The surface this antibody Fv covers is mostly one face of a helix, where acidic side chains lie among small alanines, a histidine and a leucine, with a strand alongside. It belongs to a DUF1508 domain-containing protein from Bacillales.

The target sequence is: MEGNIQVNGKHYQCECTYDGDSQYNVQVRNGKNVVANYKISAGSEGEVLESAQAHFAADVELGNVKG

The starting Fv is: VH: EVQLVESGGGLVQPGGSLRLSCAASGFTFRFAAMNWVRQAPGKGLEWVGEISNIFLKYTTHYAESVKGRFTISRDDSKNSLYLQMNSLKTEDTAVYYCARALNYYGSSGSYTTIFGPWGQGTTVTVSS VL: DIVMTQTPLSLSVTPGQPASISCKSSQSVVDSDGNINLNWVLQKPGQSPQRLIYEASKRFSGVPDRFSGSGSGTDFTLKISRVEAEDVGVYYCMQTLKGTTFGQGTKLEIK

Binder residues carry H: for the heavy chain or L: for the light chain, and target residues have no prefix. Numbering runs sequentially along each chain. All structures and outcomes here are computed by a predictive model, and none has been checked by experiment.

## Light chain position 54

What happens when L:Tyr54Phe removes a hydroxyl from the framework? The mutant is predicted to bind far more weakly. The tyrosine rests against Leu62, whereas with phenylalanine the complex has no reliable modelled arrangement. The hydroxyl seems to matter, though the Leu62 contact alone does not explain why.

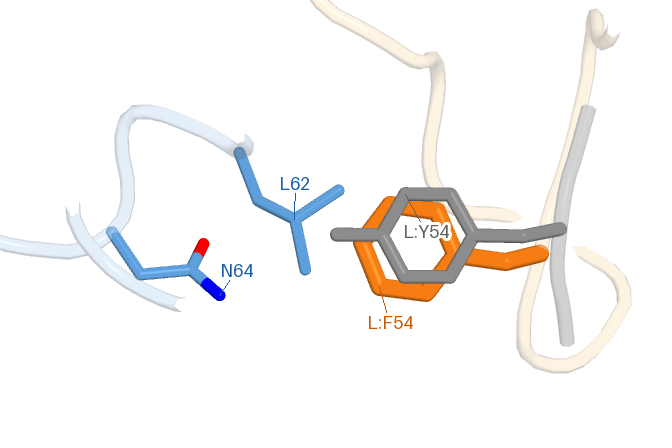
L:Tyr54Phe near Leu62 and Asn64, with the old side chain gray, the new one orange and target residues blue. Only one of the repeated predictions is pictured each time, with dashes for its possible hydrogen bonds; the text follows the consensus of the predictions, so the two can differ.

## Serine at heavy 30

How does H:Arg30Ser, in CDR-H1, fare? It is predicted to bind much more weakly than the incumbent, the best design so far. Arginine forms a salt bridge with Glu50, and the serine mutant cannot be placed on the target with confidence. A short, neutral side chain presumably lacks both the reach and the charge for that pairing.

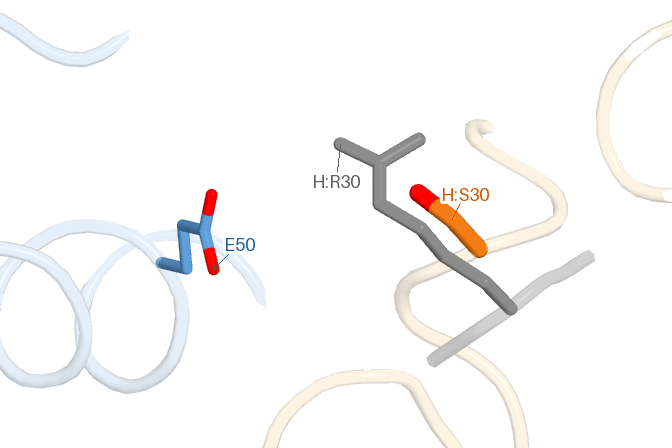
H:Arg30Ser beside Glu50.

## Aspartate at heavy 30

And if H:Arg30Asp reverses the charge? Predicted binding is again far weaker, so arginine stays. The Glu50 salt bridge is no longer possible, and no dependable pose emerges. Two neighbouring carboxylates could repel each other, but serine suggests that losing the arginine is damaging enough.

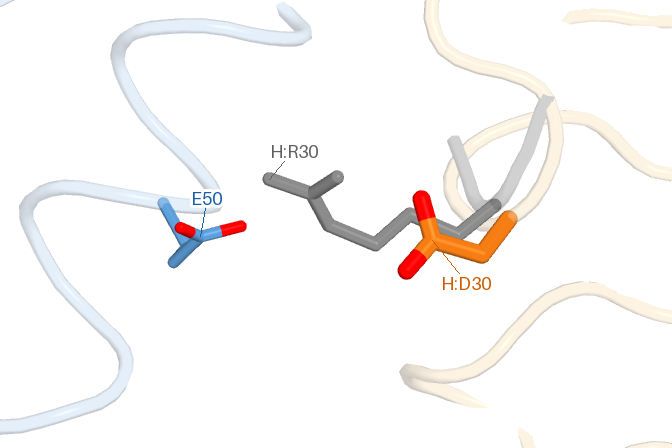
H:Arg30Asp near Glu50, with the mutant laid onto the earlier design's pose.

## Threonine at heavy 104

What does H:Tyr104Thr do to CDR-H3? The mutant is predicted to bind about as tightly as the incumbent, which stays. Tyrosine lies against His55, Ala58, Asp59 and Leu62 and hydrogen-bonds to Asp59. Threonine keeps that bond, still touches Ala58 and Asp59, and adds a hydrogen bond to the His55 backbone. The ring appears dispensable here.

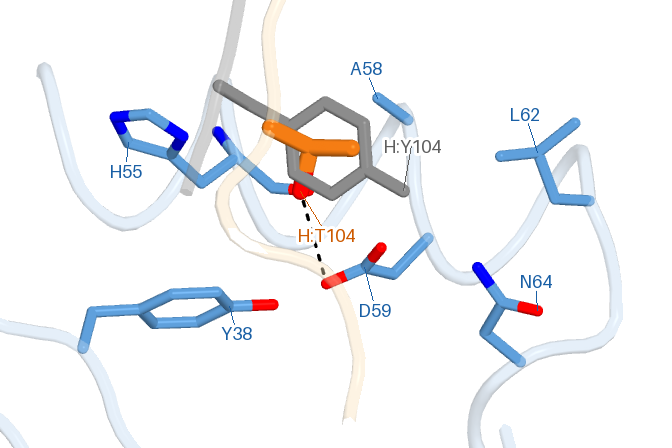
H:Tyr104Thr among His55, Ala58, Asp59 and Leu62.

## Tryptophan at heavy 31

What comes of enlarging a CDR-H1 ring with H:Phe31Trp? This mutant is predicted to bind far more tightly and becomes the incumbent. Phenylalanine covers Gln53 and Ala54. Tryptophan keeps both, extends over Glu50 and hydrogen-bonds to it. Alanine leaves a helix surface low and open, which plausibly suits the broad, flat indole.

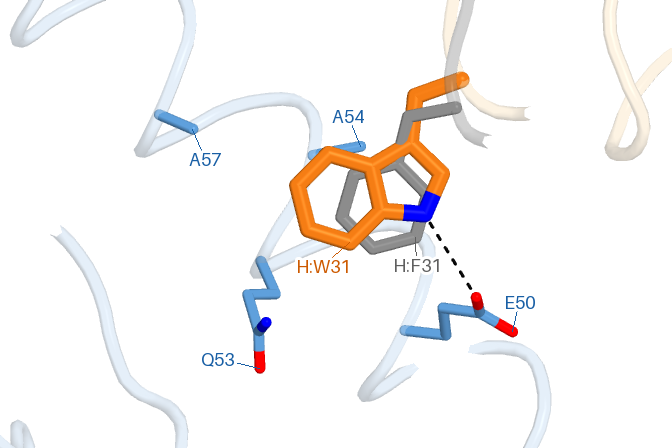
H:Phe31Trp with Glu50, Gln53, Ala54 and Ala57.

## Tyrosine at heavy 31

How does another polar aromatic compare, in H:Trp31Tyr? Binding is predicted to be much weaker, and tryptophan remains. Tyrosine still meets Glu50, Gln53 and Ala54, but its hydrogen bond goes to Gln53 instead of Glu50. With such similar neighbours, the difference may lie in how well each ring fits them.

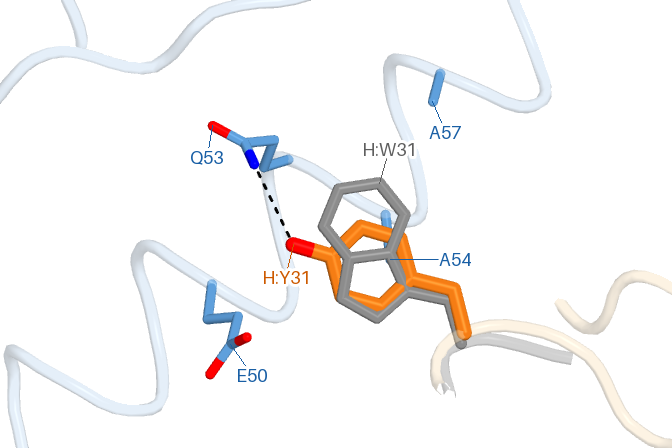
H:Trp31Tyr alongside Glu50, Gln53, Ala54 and Ala57.

## Methionine at heavy 55

What if H:Phe55Met puts a flexible hydrophobic chain into CDR-H2? The Fv is predicted to bind far more weakly. Phenylalanine spans Glu50, Ser51 and Ala54, while methionine reaches only Ser51. The nearby salt bridge between H:Lys57 and Glu47 also disappears, suggesting that the rigid ring helps seat the whole loop.

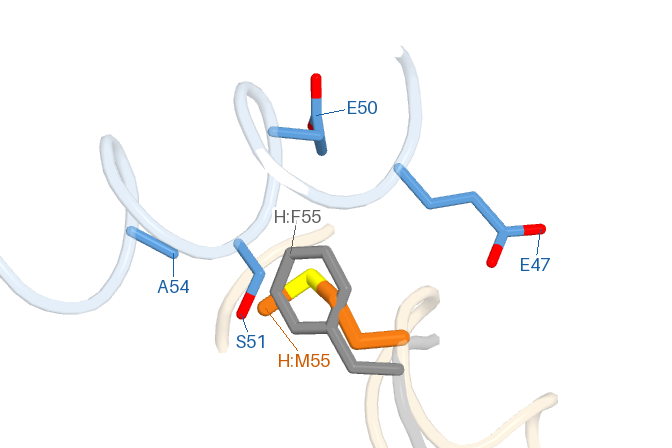
H:Phe55Met with Glu47, Glu50, Ser51 and Ala54.

## Asparagine at heavy 105

Where does H:Tyr105Asn, in CDR-H3, leave the design? It is predicted to bind more tightly, and the substitution joins H:Trp31 in the incumbent. Tyrosine leans on His55, whereas asparagine only grazes Tyr38, Lys39 and His55. These faint contacts do not explain the gain, although a smaller residue might settle more easily between helix and strand.

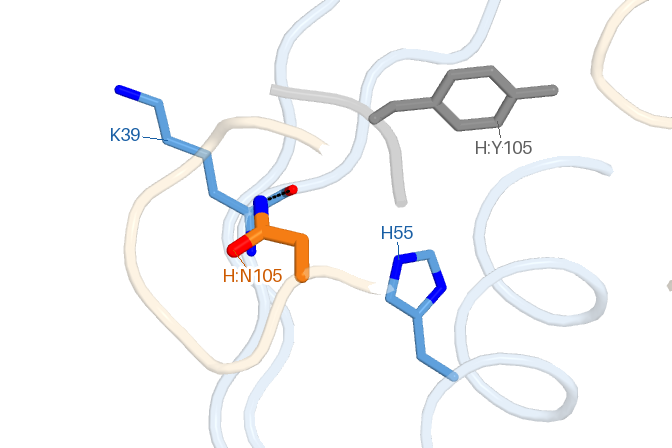
H:Tyr105Asn near Lys39 and His55, with the old binder laid onto the new pose.

## Lysine at heavy 100

Does it matter which positive residue CDR-H3 uses, as in H:Arg100Lys? It does: the mutant is predicted to bind more weakly, and arginine is kept. Both residues form a salt bridge with Glu61. The mutant even gains a contact between H:Leu102 and Leu62, and a hydrogen bond from L:Tyr54 to the Leu62 backbone. The contacts leave the loss unexplained, but arginine's forked guanidinium may pair better with this carboxylate.

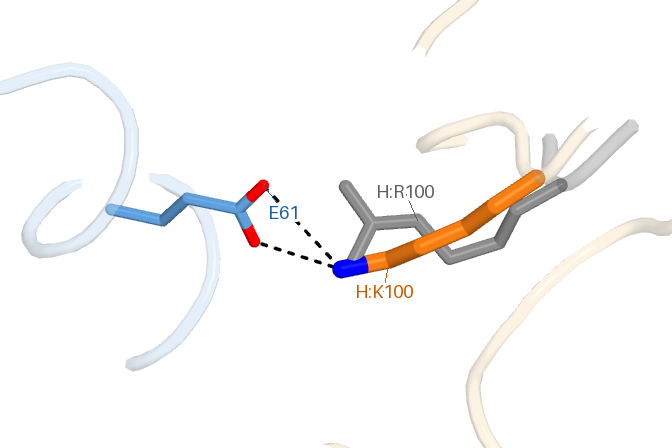
H:Arg100Lys beside Glu61.

## Tyrosine at heavy 31 in a new background

With H:Asn105 in place, how does H:Trp31Tyr behave? Once more it is predicted to bind far more weakly. In this incumbent, tryptophan covers Ala57 as well as Glu50, Gln53 and Ala54. Tyrosine hydrogen-bonds to both Glu50 and Gln53, yet lies against only Glu50 and Ala54. A bond to Glu50 therefore seems insufficient without the indole's breadth.

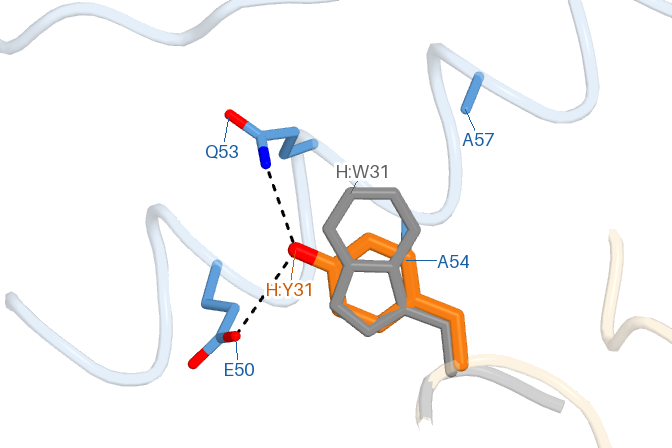
H:Trp31Tyr among Glu50, Gln53, Ala54 and Ala57.

## Glutamine at heavy 109

What follows when H:Gly109Gln adds a side chain to CDR-H3? Predicted binding is essentially unchanged, and glycine stays. Neither residue makes a lasting contact with the target, so the new amide apparently finds no partner there.

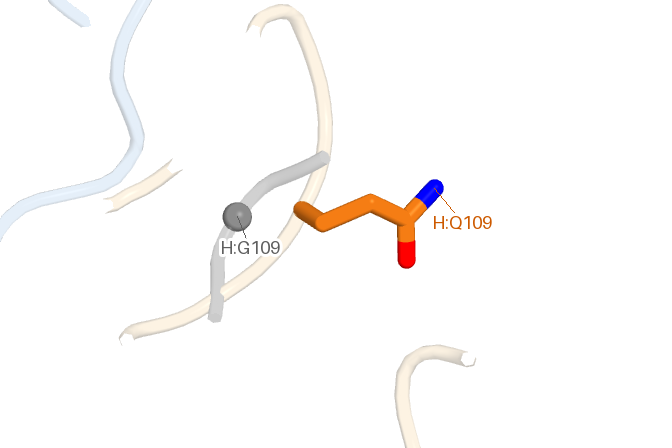
H:Gly109Gln, with the old binder laid onto the new pose and no target residue close enough to draw.

## Lysine at heavy 104

How does the positive charge of H:Tyr104Lys affect things? The mutant is predicted to bind about as well as the incumbent and is not carried forward. Tyrosine here touches Ala58 and hydrogen-bonds to Asp59. Lysine rests against Asp59 without forming a salt bridge, while H:Asn105 settles against His55. Simply placing a charge near an acid does not seem to be enough.

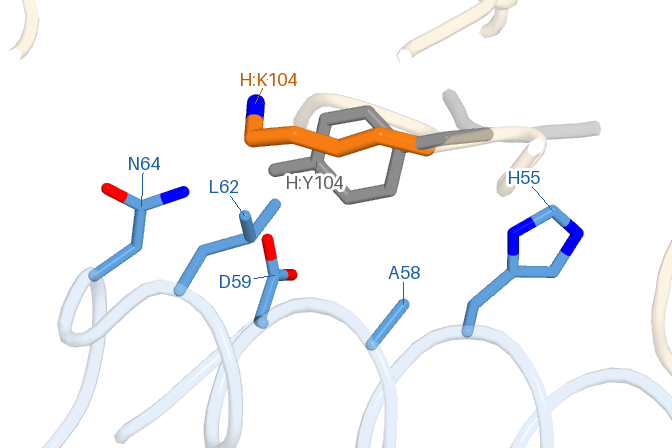
H:Tyr104Lys with His55, Ala58, Asp59 and Leu62.

## Glutamine at heavy 55

What about a polar chain in CDR-H2, through H:Phe55Gln? Far weaker binding is predicted, so phenylalanine remains. Its ring lies across Glu50, Ser51 and Ala54, while the glutamine mutant has no trustworthy placement. Taken with methionine, this points to a need for a flat, hydrophobic face.

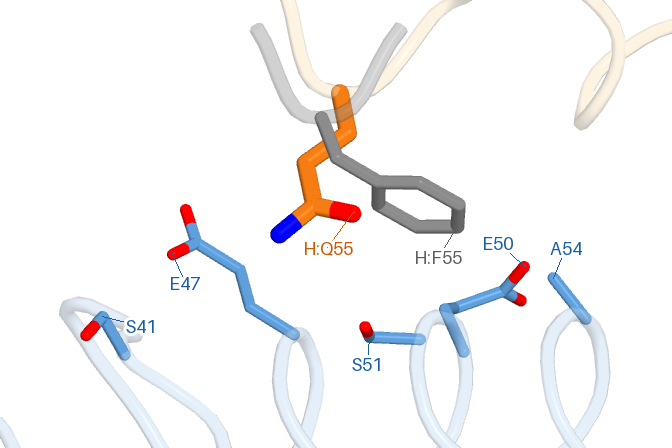
H:Phe55Gln near Glu47, Glu50, Ser51 and Ala54.

## Phenylalanine at heavy 31

What happens if H:Trp31Phe restores the starting residue? The mutant is predicted to bind much more weakly. Phenylalanine touches Glu50, Gln53 and Ala54, but gives up Ala57 and the hydrogen bond to Glu50. Tryptophan's advantage thus holds with either tyrosine or asparagine at heavy 105.

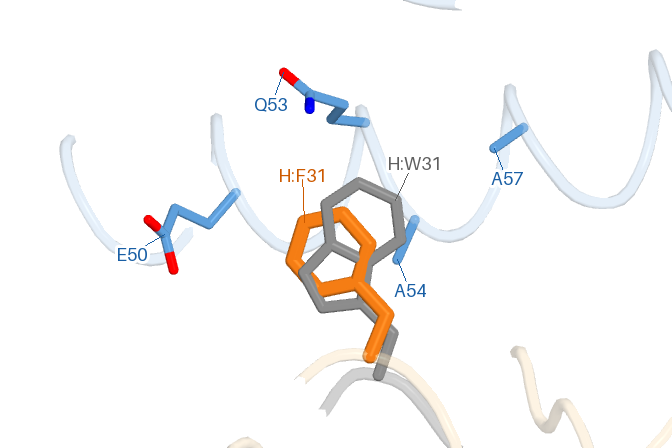
H:Trp31Phe with Glu50, Gln53, Ala54 and Ala57.

## Glycine at heavy 30

How does the incumbent respond when H:Arg30Gly removes a side chain altogether? It is predicted to bind more weakly, and arginine stays. The Glu50 salt bridge goes, and glycine makes no consistent contact in its place. The loss is smaller than with serine or aspartate, but those mutants come from the starting design, so the comparison is indirect.

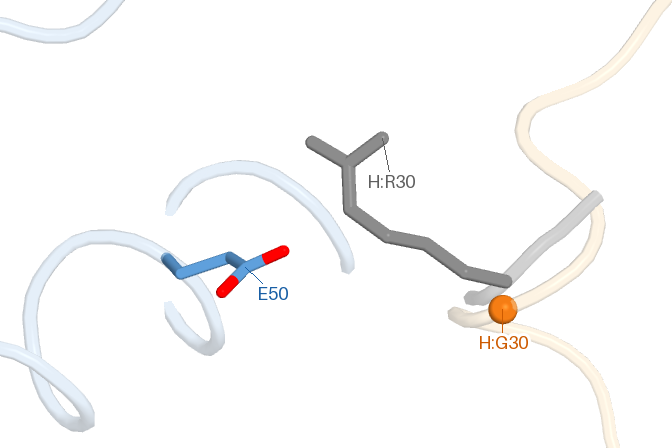
H:Arg30Gly beside Glu50.

## Leucine at heavy 109

Does the hydrophobic bulk of H:Gly109Leu make a difference? Predicted binding hardly moves, and the incumbent stands. Like glycine and glutamine, leucine has no persistent contact with the target, which suggests that this part of CDR-H3 lies outside the interface.

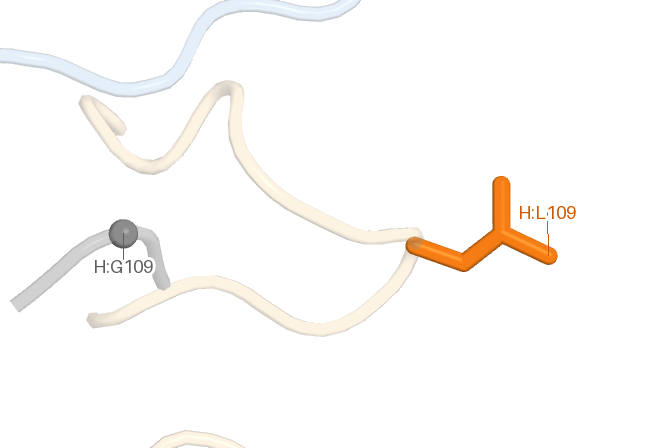
H:Gly109Leu, with the old binder laid onto the new pose and no target residue near enough to show.

## Arginine at heavy 104

What does H:Tyr104Arg bring to CDR-H3? The mutant is predicted to bind more tightly and becomes the incumbent. A salt bridge with Asp59 replaces tyrosine's hydrogen bond and its Ala58 contact. The H:Asn103 backbone also gains a hydrogen bond to His55, and H:Asn105 nestles against Tyr38 and His55. Since lysine gives no gain, the guanidinium's reach and geometry probably matter beyond its charge.

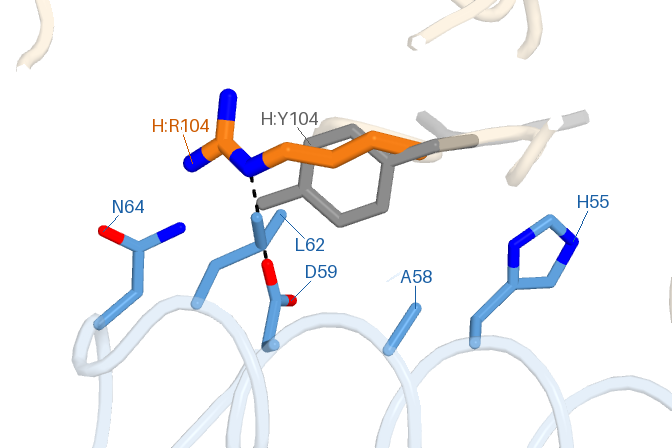
H:Tyr104Arg among His55, Ala58, Asp59 and Leu62.

## What the target wants

The best design overall carries H:Phe31Trp/H:Tyr104Arg/H:Tyr105Asn and is predicted to bind far more tightly than the start, with a confidently modelled interface.

Its sequence is: VH: EVQLVESGGGLVQPGGSLRLSCAASGFTFRWAAMNWVRQAPGKGLEWVGEISNIFLKYTTHYAESVKGRFTISRDDSKNSLYLQMNSLKTEDTAVYYCARALNRNGSSGSYTTIFGPWGQGTTVTVSS VL: DIVMTQTPLSLSVTPGQPASISCKSSQSVVDSDGNINLNWVLQKPGQSPQRLIYEASKRFSGVPDRFSGSGSGTDFTLKISRVEAEDVGVYYCMQTLKGTTFGQGTKLEIK

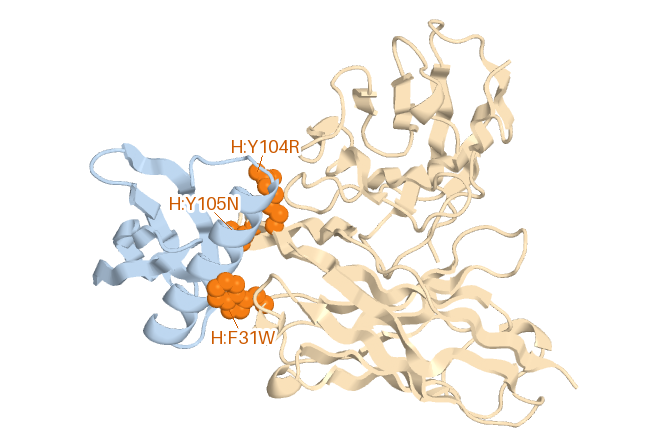
The whole final complex, with the target pale blue, the binder pale orange and the side chains that differ from the start as orange spheres.

The predictions favor positive side chains paired with the acids along the helix: H:Lys57 with Glu47, H:Arg30 with Glu50, H:Arg104 with Asp59, and both H:Arg100 and L:Arg51 with Glu61. Arginine is preferred to lysine at heavy 100 and 104, where both are tried.

Among those charges, they favor aromatic faces over the small residues of the helix, with tryptophan at heavy 31 and phenylalanine at heavy 55. H:Leu102 covers Ala58, while L:Tyr54 and L:Phe60 meet Leu62. Light 54 appears to need its hydroxyl, and in the final model this tyrosine hydrogen-bonds to Asn64. Beside the strand, the smaller, polar asparagine is preferred to tyrosine at heavy 105, where it and H:Gly106 hydrogen-bond to the Lys39 backbone.

Adding a side chain at heavy 109 offers no predicted benefit in either form tried. The changes to avoid, by these predictions, are removing or reversing the charge at heavy 30, shrinking the ring at heavy 31, trading the ring at heavy 55 for a flexible chain, and stripping the hydroxyl from light 54.